The target was an anti-sigma factor antagonist from Planctomycetota, or possibly one domain of it, and the binder was a 66-residue minibinder.

Target sequence: MPKRRRDVEFKEQKVGAVLVLRPEGPLKADSAEDLKNRMTQAMGESLGRCVLDASAIQFIDSRGLETLLEINEAVAQTGHLLKLCGANETVREVLDLTQLAAQFEQFPDVSSAVRSFL

Starting design: NHEEEEEEEEEEEEEEEEKEYKKMVKMIKEYKEQGISNETIAELIMEEMGPEILYFFYFFYYILLN

The predicted pose of the binder on its target:
């Protein structure tokens, strides 16, 4: 049994046709890989109607940022920007500092992100 | 039990990582607002926080240099 790795917990909910994923914990190497795999699956299941709820992400390391870029490239192929909600101030600042903020649609909460598909 | 103790240790490590992360981000933001170059910011971060910070945040260093 791996001692240092926690399984990344994801809360998933469907709001209408939109699939909302909420990873719980920091977005680091292992959790980032799990998130990429789950987001890719969710994009297929929801026909591109996905929201990443970042409200339970405390921080994002370098691997996590790379993974968000990879997910965003996949979402861009559908003609959409990745919809991100609930990011804390520190995560939003990191996105600004790394010049990634404009690559996502950012929302304060799940409700507003989901409504953006209407 | 032992799994719960290991989870508590991992959470404590993550809280410490979170504190280091927030400190680094605040420093970078303040230096950029002062007009300090990205290269100098990277050097200042390494001086203040030690080289180990780069292992977790090399993407900042790479982006700052490019």
């Amino acid at each position: 049994m791996p001692k240092r790795r926690r399984d990344v917990e994801f809360k998933e909910q469907k709001v209408g046709a939109v699939l909302v994923l909420r990873p719980e914990g920091p977005l680091k190497a292992d959790s980032a890989e799990d998130l990429k795999n789950r987001m890719t699956q969710a994009m297929g299941e929801s026909l591109g109607r996905c929201v990443l709820d970042a409200s339970a992400i405390q921080f994002i390391d370098s691997r996590g940022l790379e993974t968000l870029l990879e997910i965003n490239e996949a979402v861009a192929q559908t003609g959409h920007l990745l919809k991100l909600c609930g990011a804390n101030e520190t995560v939003r600042e990191v996105l600004d500092l790394t010049q990634l903020a404009a690559q996502f649609e950012q929302f304060p909460d799940v409700s507003s992100a989901v409504r953006s598909f209407l | 039990n032992h799994e719960e103790e290991e989870e508590e240790e991992e959470e404590e490590e993550e809280e410490e990582e979170e504190k280091e992360y927030k400190k680094m981000v605040k420093m970078i933001k303040e230096y950029k607002e002062q007009g300090i170059s990205n290269e100098t910011i990277a050097e200042l971060i390494m001086e203040e926080m030690g080289p180990e910070i780069l292992y977790f945040f090399y993407f900042f260093y790479y982006i700052l240099l490019n």

The target site comprised helical residues within Ser62–Leu69 and Thr90–Leu100, together with loop residues including Lys3–Arg6, Pro26, Lys28 and Gln58–Asp61. Structures and binding outcomes were all computed, and none was measured. Every replacement was in the binder, whose starting sequence had no reliable pose on the target.

The first mutant changed tyrosine 21 to leucine (helix 1) and phenylalanine 56 to arginine (helix 3), and was predicted to be favorable. A defined pose emerged, with Leu21 against target Phe59, Thr90 and Val94, while Arg56 grazed target Asp61 and Ser62. Leucine plausibly suited that largely nonpolar patch, although neither replacement was tested alone. This mutant became the current lead.

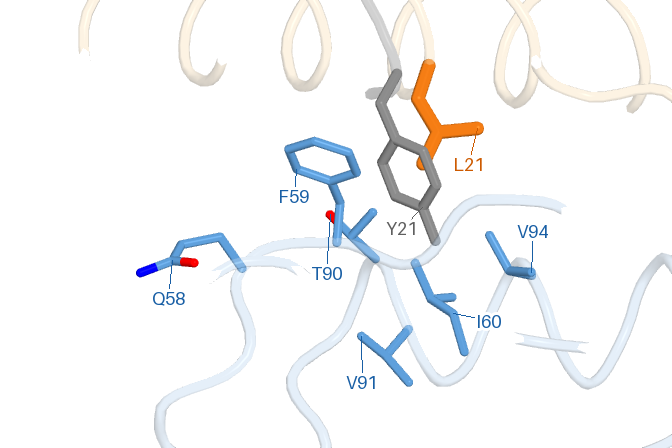
Tyrosine 21 to leucine near target Phe59, Thr90 and Val94, with the old side chain gray, the new orange and target residues blue. Each close-up shows one of several predicted models, with close polar atoms joined by dashes; the discussion ignores those that don't recur across predictions.

Changing glutamate 6 to proline and isoleucine 28 to methionine, both in helix 1, left the modelled interface intact. Position 6 had no persistent contact either way. Met28 reached target Leu97 more fully than isoleucine had, without evident benefit, and the lead was retained.

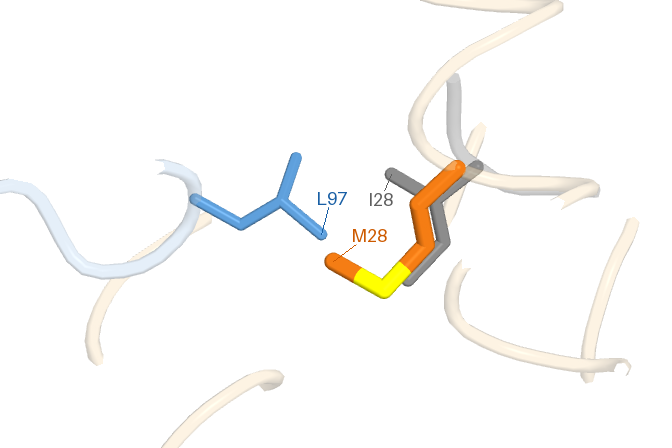
Isoleucine 28 to methionine beside target Leu97.

By the model's reckoning, glutamate 10 to aspartate with glutamate 17 to asparagine, both in helix 1, gave a weaker binder. Asp10 traded a hydrogen bond to the backbone of target Arg6 for a salt bridge with that residue. Asn17 still touched target Phe59 but lost the salt bridge to target Lys28, perhaps leaving that charge poorly compensated.

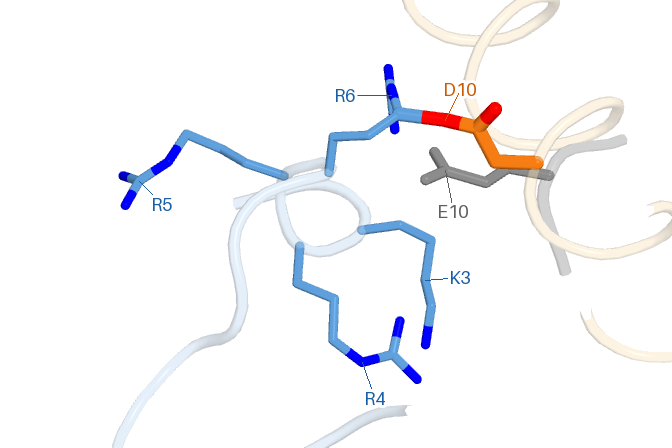
Glutamate 10 to aspartate beside target Lys3–Arg6.

With glutamate 6 to histidine and glutamate 9 to valine, predicted binding was unchanged. Neither helix 1 position engaged the target consistently before or after, which probably explained the tolerance. The lead stood.

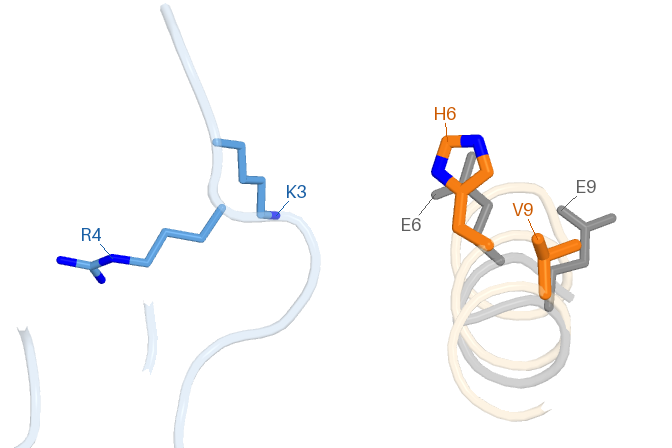
Glutamate 6 to histidine and glutamate 9 to valine, with target Lys3 and Arg4.

The mutant carrying glutamate 17 to isoleucine and lysine 29 to glutamate, both in helix 1, was a comparable predicted hit and was not adopted. Ile17 kept contact with target Phe59, and binder Glu10 took over the salt bridge to target Lys28, though near target Asp30. Glu29 still touched target Leu97 but put a like charge beside target Glu93, suggesting that the former salt bridge there was dispensable.

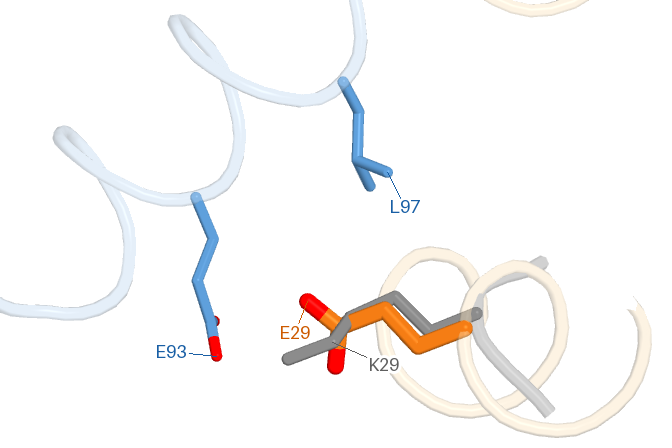
Lysine 29 to glutamate near target Glu93 and Leu97.

Valine 25 to tryptophan (helix 1) with tyrosine 58 to arginine (helix 4) was computed to be strongly unfavorable. No reliable pose remained. Val25 had rested on target Glu93 and Leu97, and Tyr58 had packed and hydrogen-bonded with target Ser62 and Glu66. Crowding by tryptophan, loss of the tyrosine ring, or both could have been responsible.

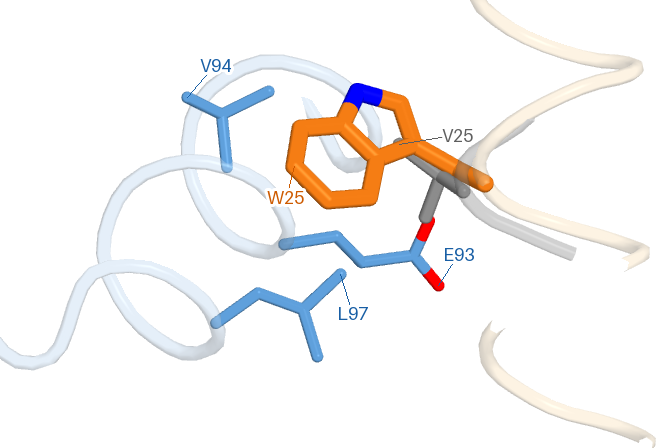
Valine 25 to tryptophan, overlaid on the earlier pose, with target Glu93, Val94 and Leu97.

The model indicated that valine 25 to isoleucine with phenylalanine 57 to aspartate, in the loop before helix 4, preserved the interface overall. Ile25 added target Val94 to its neighbors, and binder Tyr62 reached target Leu65 and Thr98. Asp57 abandoned target Asp61, however, and binder residues 58 and 59 each lost a hydrogen bond. Gains and losses may have cancelled, and neither replacement was kept.

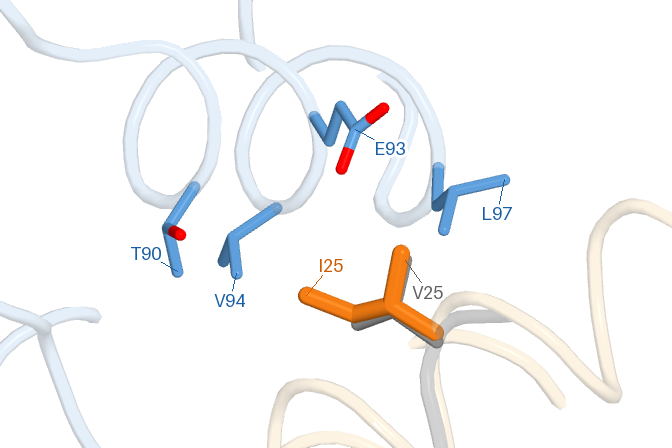
Valine 25 to isoleucine near target Glu93, Val94 and Leu97.

Lysine 22 to tyrosine (helix 1) with phenylalanine 57 to histidine gave a much weaker binder by the model's estimate. Lys22 had lain against target Thr90 and Phe57 against target Asp61, but the mutant could not be placed with confidence. Those modest contacts did not explain so large a loss.

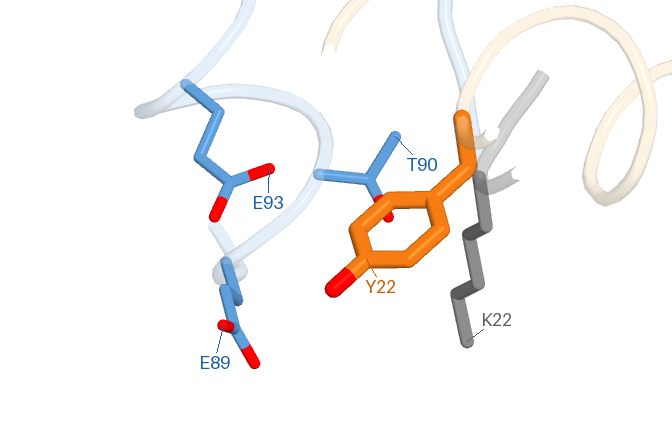
Lysine 22 to tyrosine near target Glu89, Thr90 and Glu93.

Predicted binding improved with glutamate 14 to aspartate and glutamate 17 to tyrosine, both in helix 1. Asp14 gave up a salt bridge to target Arg6, kept its contacts with target Lys28 and Pro26, and gained target Phe59. Tyr17 packed on that same phenylalanine, while binder Glu10 replaced it as a partner for target Lys28 and binder Glu18 reached target Gln58. Fuller coverage of the aromatic ring, with the lysine still paired, may have helped. Both replacements entered the lead.

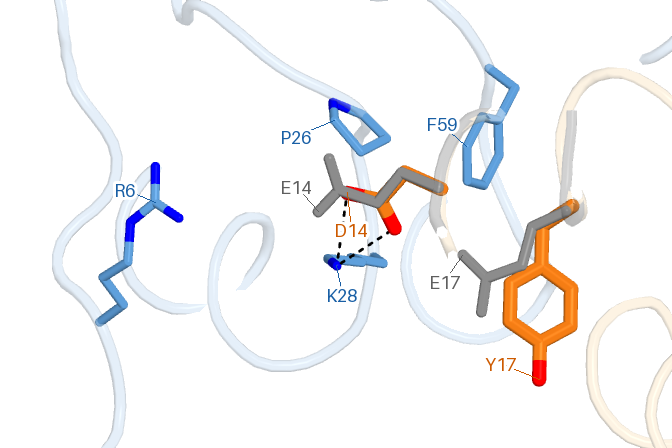
Glutamate 14 to aspartate and glutamate 17 to tyrosine, with target Arg6, Pro26, Lys28 and Phe59.

The mutant with phenylalanine 57 to lysine and isoleucine 63 to phenylalanine (helix 4) was a weaker predicted hit. Phe63 extended beyond target Thr98 to Leu69 and Leu100. Lys57 lost the packing on target Phe59 and Asp61, and binder Arg56 also left that aspartate. The added hydrophobic contact apparently did not compensate.

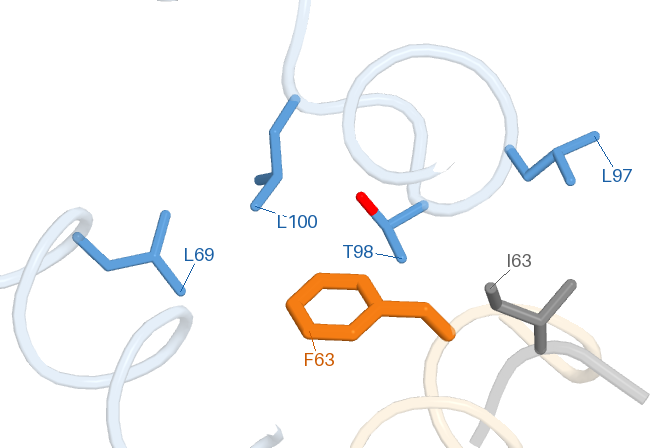
Isoleucine 63 to phenylalanine near target Leu69, Thr98 and Leu100.

Glutamate 10 to threonine with phenylalanine 57 to valine was predicted to be unfavorable. Neutral Thr10 could not maintain the salt bridge to target Lys28, and the smaller Val57 left target Phe59 and Asp61, only skimming Ser62. Either loss may have outweighed new contacts between binder Tyr17 and target Ile60 and Asp61.

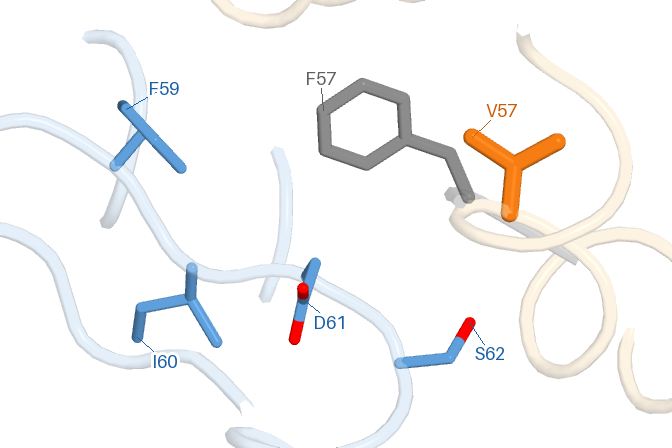
Phenylalanine 57 to valine beside target Phe59–Ser62.

According to the model, lysine 22 to histidine with tyrosine 58 to alanine greatly weakened the interface. His22 hydrogen-bonded to target Thr90, where lysine had simply packed. Ala58 retained only marginal contact with target Ser62, losing the packing and hydrogen bonds there and at target Glu66. Removal of the ring was a likely cause, though it was not isolated.

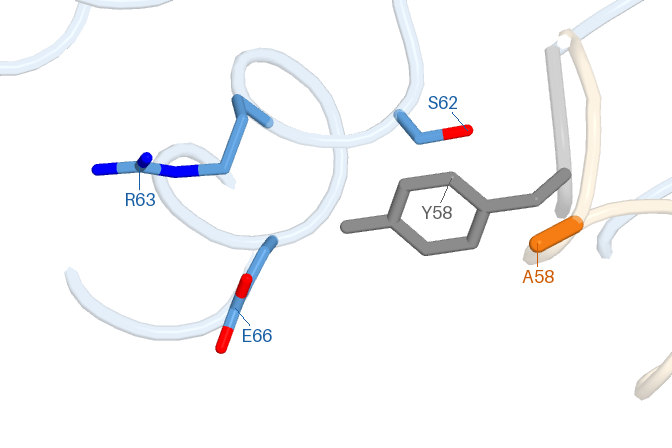
Tyrosine 58 to alanine near target Ser62, Arg63 and Glu66.

Glutamate 18 to glutamine (helix 1) with phenylalanine 59 to alanine (helix 4) was reckoned by the model a far weaker binder. Gln18 preserved contacts with target Gln58 and Phe59. Binder Ala59 kept its backbone hydrogen bond and packing with target Ser62 but no longer reached target Asp61, Leu65, Val94 or Thr98, probably leaving a hydrophobic surface uncovered.

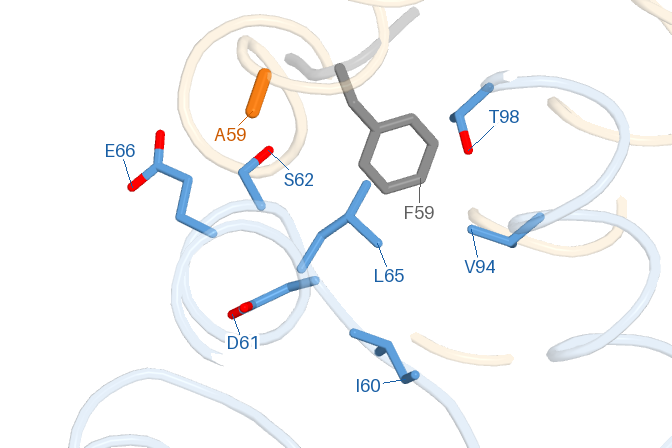
Phenylalanine 59 to alanine near target Ser62, Leu65, Val94 and Thr98.

With phenylalanine 59 to methionine and phenylalanine 60 to methionine, both in helix 4, computed binding improved. Met59 held target Ser62 and Leu65, while Met60 covered target Val94, Leu97 and Thr98, where Phe60 had only brushed Leu97. Binder Ile63 also reached target Gln99. The flexible side chains appeared to share a surface previously covered mainly by one ring, and this mutant became the current lead.

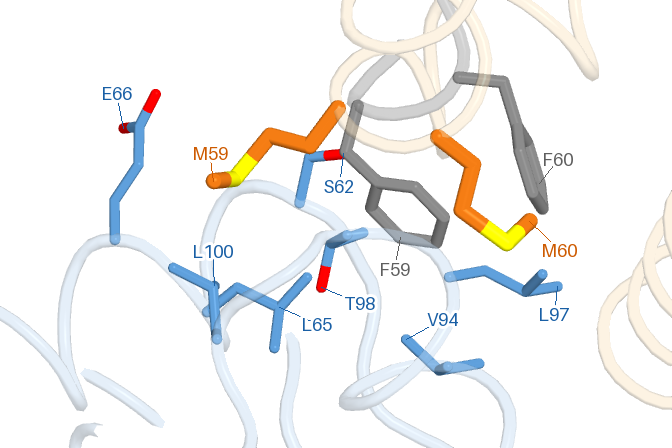
Phenylalanine 59 to methionine and phenylalanine 60 to methionine, with target Leu65, Val94, Leu97 and Thr98.

The mutant with lysine 22 to serine and lysine 29 to tryptophan was a far weaker predicted hit. It lacked a dependable pose. Lys22 had only grazed target Thr90, whereas Lys29 had packed on target Leu97 and paired with target Glu93. Since glutamate had been tolerated at position 29, tryptophan's bulk or the change at position 22 seemed likelier causes than the lost salt bridge.

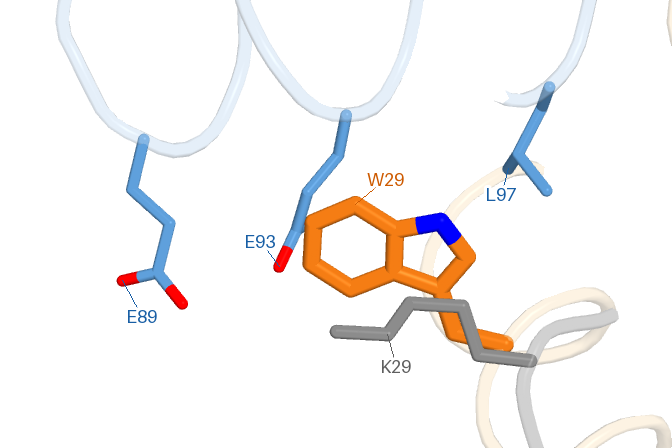
Lysine 29 to tryptophan, overlaid on the earlier pose, with target Glu89, Glu93 and Leu97.

Valine 25 to isoleucine with asparagine 66 to glutamine, at the C terminus, was favorable in the prediction and became the current lead. Ile25 touched target Glu93 and Leu97 as valine had, position 66 remained unengaged, and binder Glu10 gained a salt bridge to target Arg5. The local contacts did not explain the gain, and Ile25 had brought no net benefit when paired with Asp57.

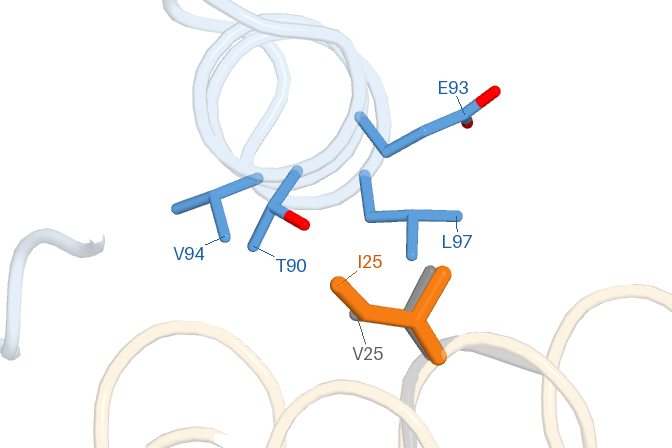
Valine 25 to isoleucine near target Thr90, Glu93, Val94 and Leu97.

The model indicated that glutamate 7 to glycine (helix 1) with isoleucine 63 to leucine weakened the interface. Gly7 lost contact with target Arg6, and binder Glu10 lost target Arg5. Leu63 shifted from target Gln99 to Thr98, and binder Arg56 gained a backbone hydrogen bond to target Ser62. Glycine may have loosened the helix near the target's basic N terminus, and the lead was retained.

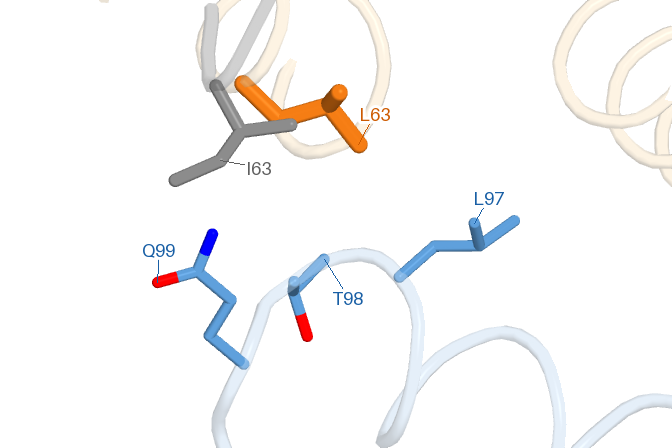
Isoleucine 63 to leucine near target Leu97, Thr98 and Gln99.

The best design carried Asp14, Tyr17, Leu21, Ile25, Arg56, Met59, Met60 and Gln66. It had a confidently modelled interface and was predicted to bind far better than the starting design.

Final design: NHEEEEEEEEEEEDEEYEKELKKMIKMIKEYKEQGISNETIAELIMEEMGPEILYRFYMMYYILLQ

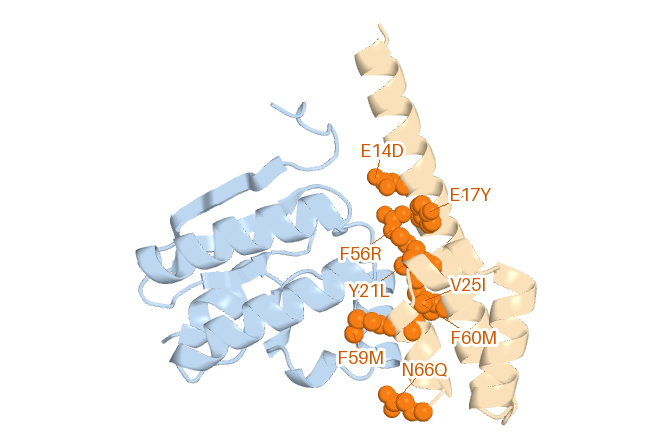
The final complex, with the target pale blue, the binder pale orange and side chains differing from the start as orange spheres.

Overall, the predictions favored a hydrophobic center bordered by polar contacts. On helix 1, Tyr17 and Leu21 covered target Phe59, while medium aliphatic side chains at positions 21, 25 and 28 lined target Thr90–Leu97. Acidic residues at binder positions 7, 10, 11 and 14 met target Arg5, Arg6 and Lys28. On the other side, the favored designs paired Arg56 with target Asp61, set Phe57 against target Phe59, and placed Tyr58 on target Ser62 and Glu66. Long nonpolar side chains at binder positions 59 and 60 covered target Leu65, Val94 and Thr98, whereas positions 6 and 9 tolerated change.

The predictions disfavored mutants with alanine at binder position 58 or 59, tryptophan at 25 or 29, glycine at 7, or any tested replacement of Glu10, Lys22, Tyr58 or Ile63. Because replacements were always made in pairs, each of these individual preferences remained an inference.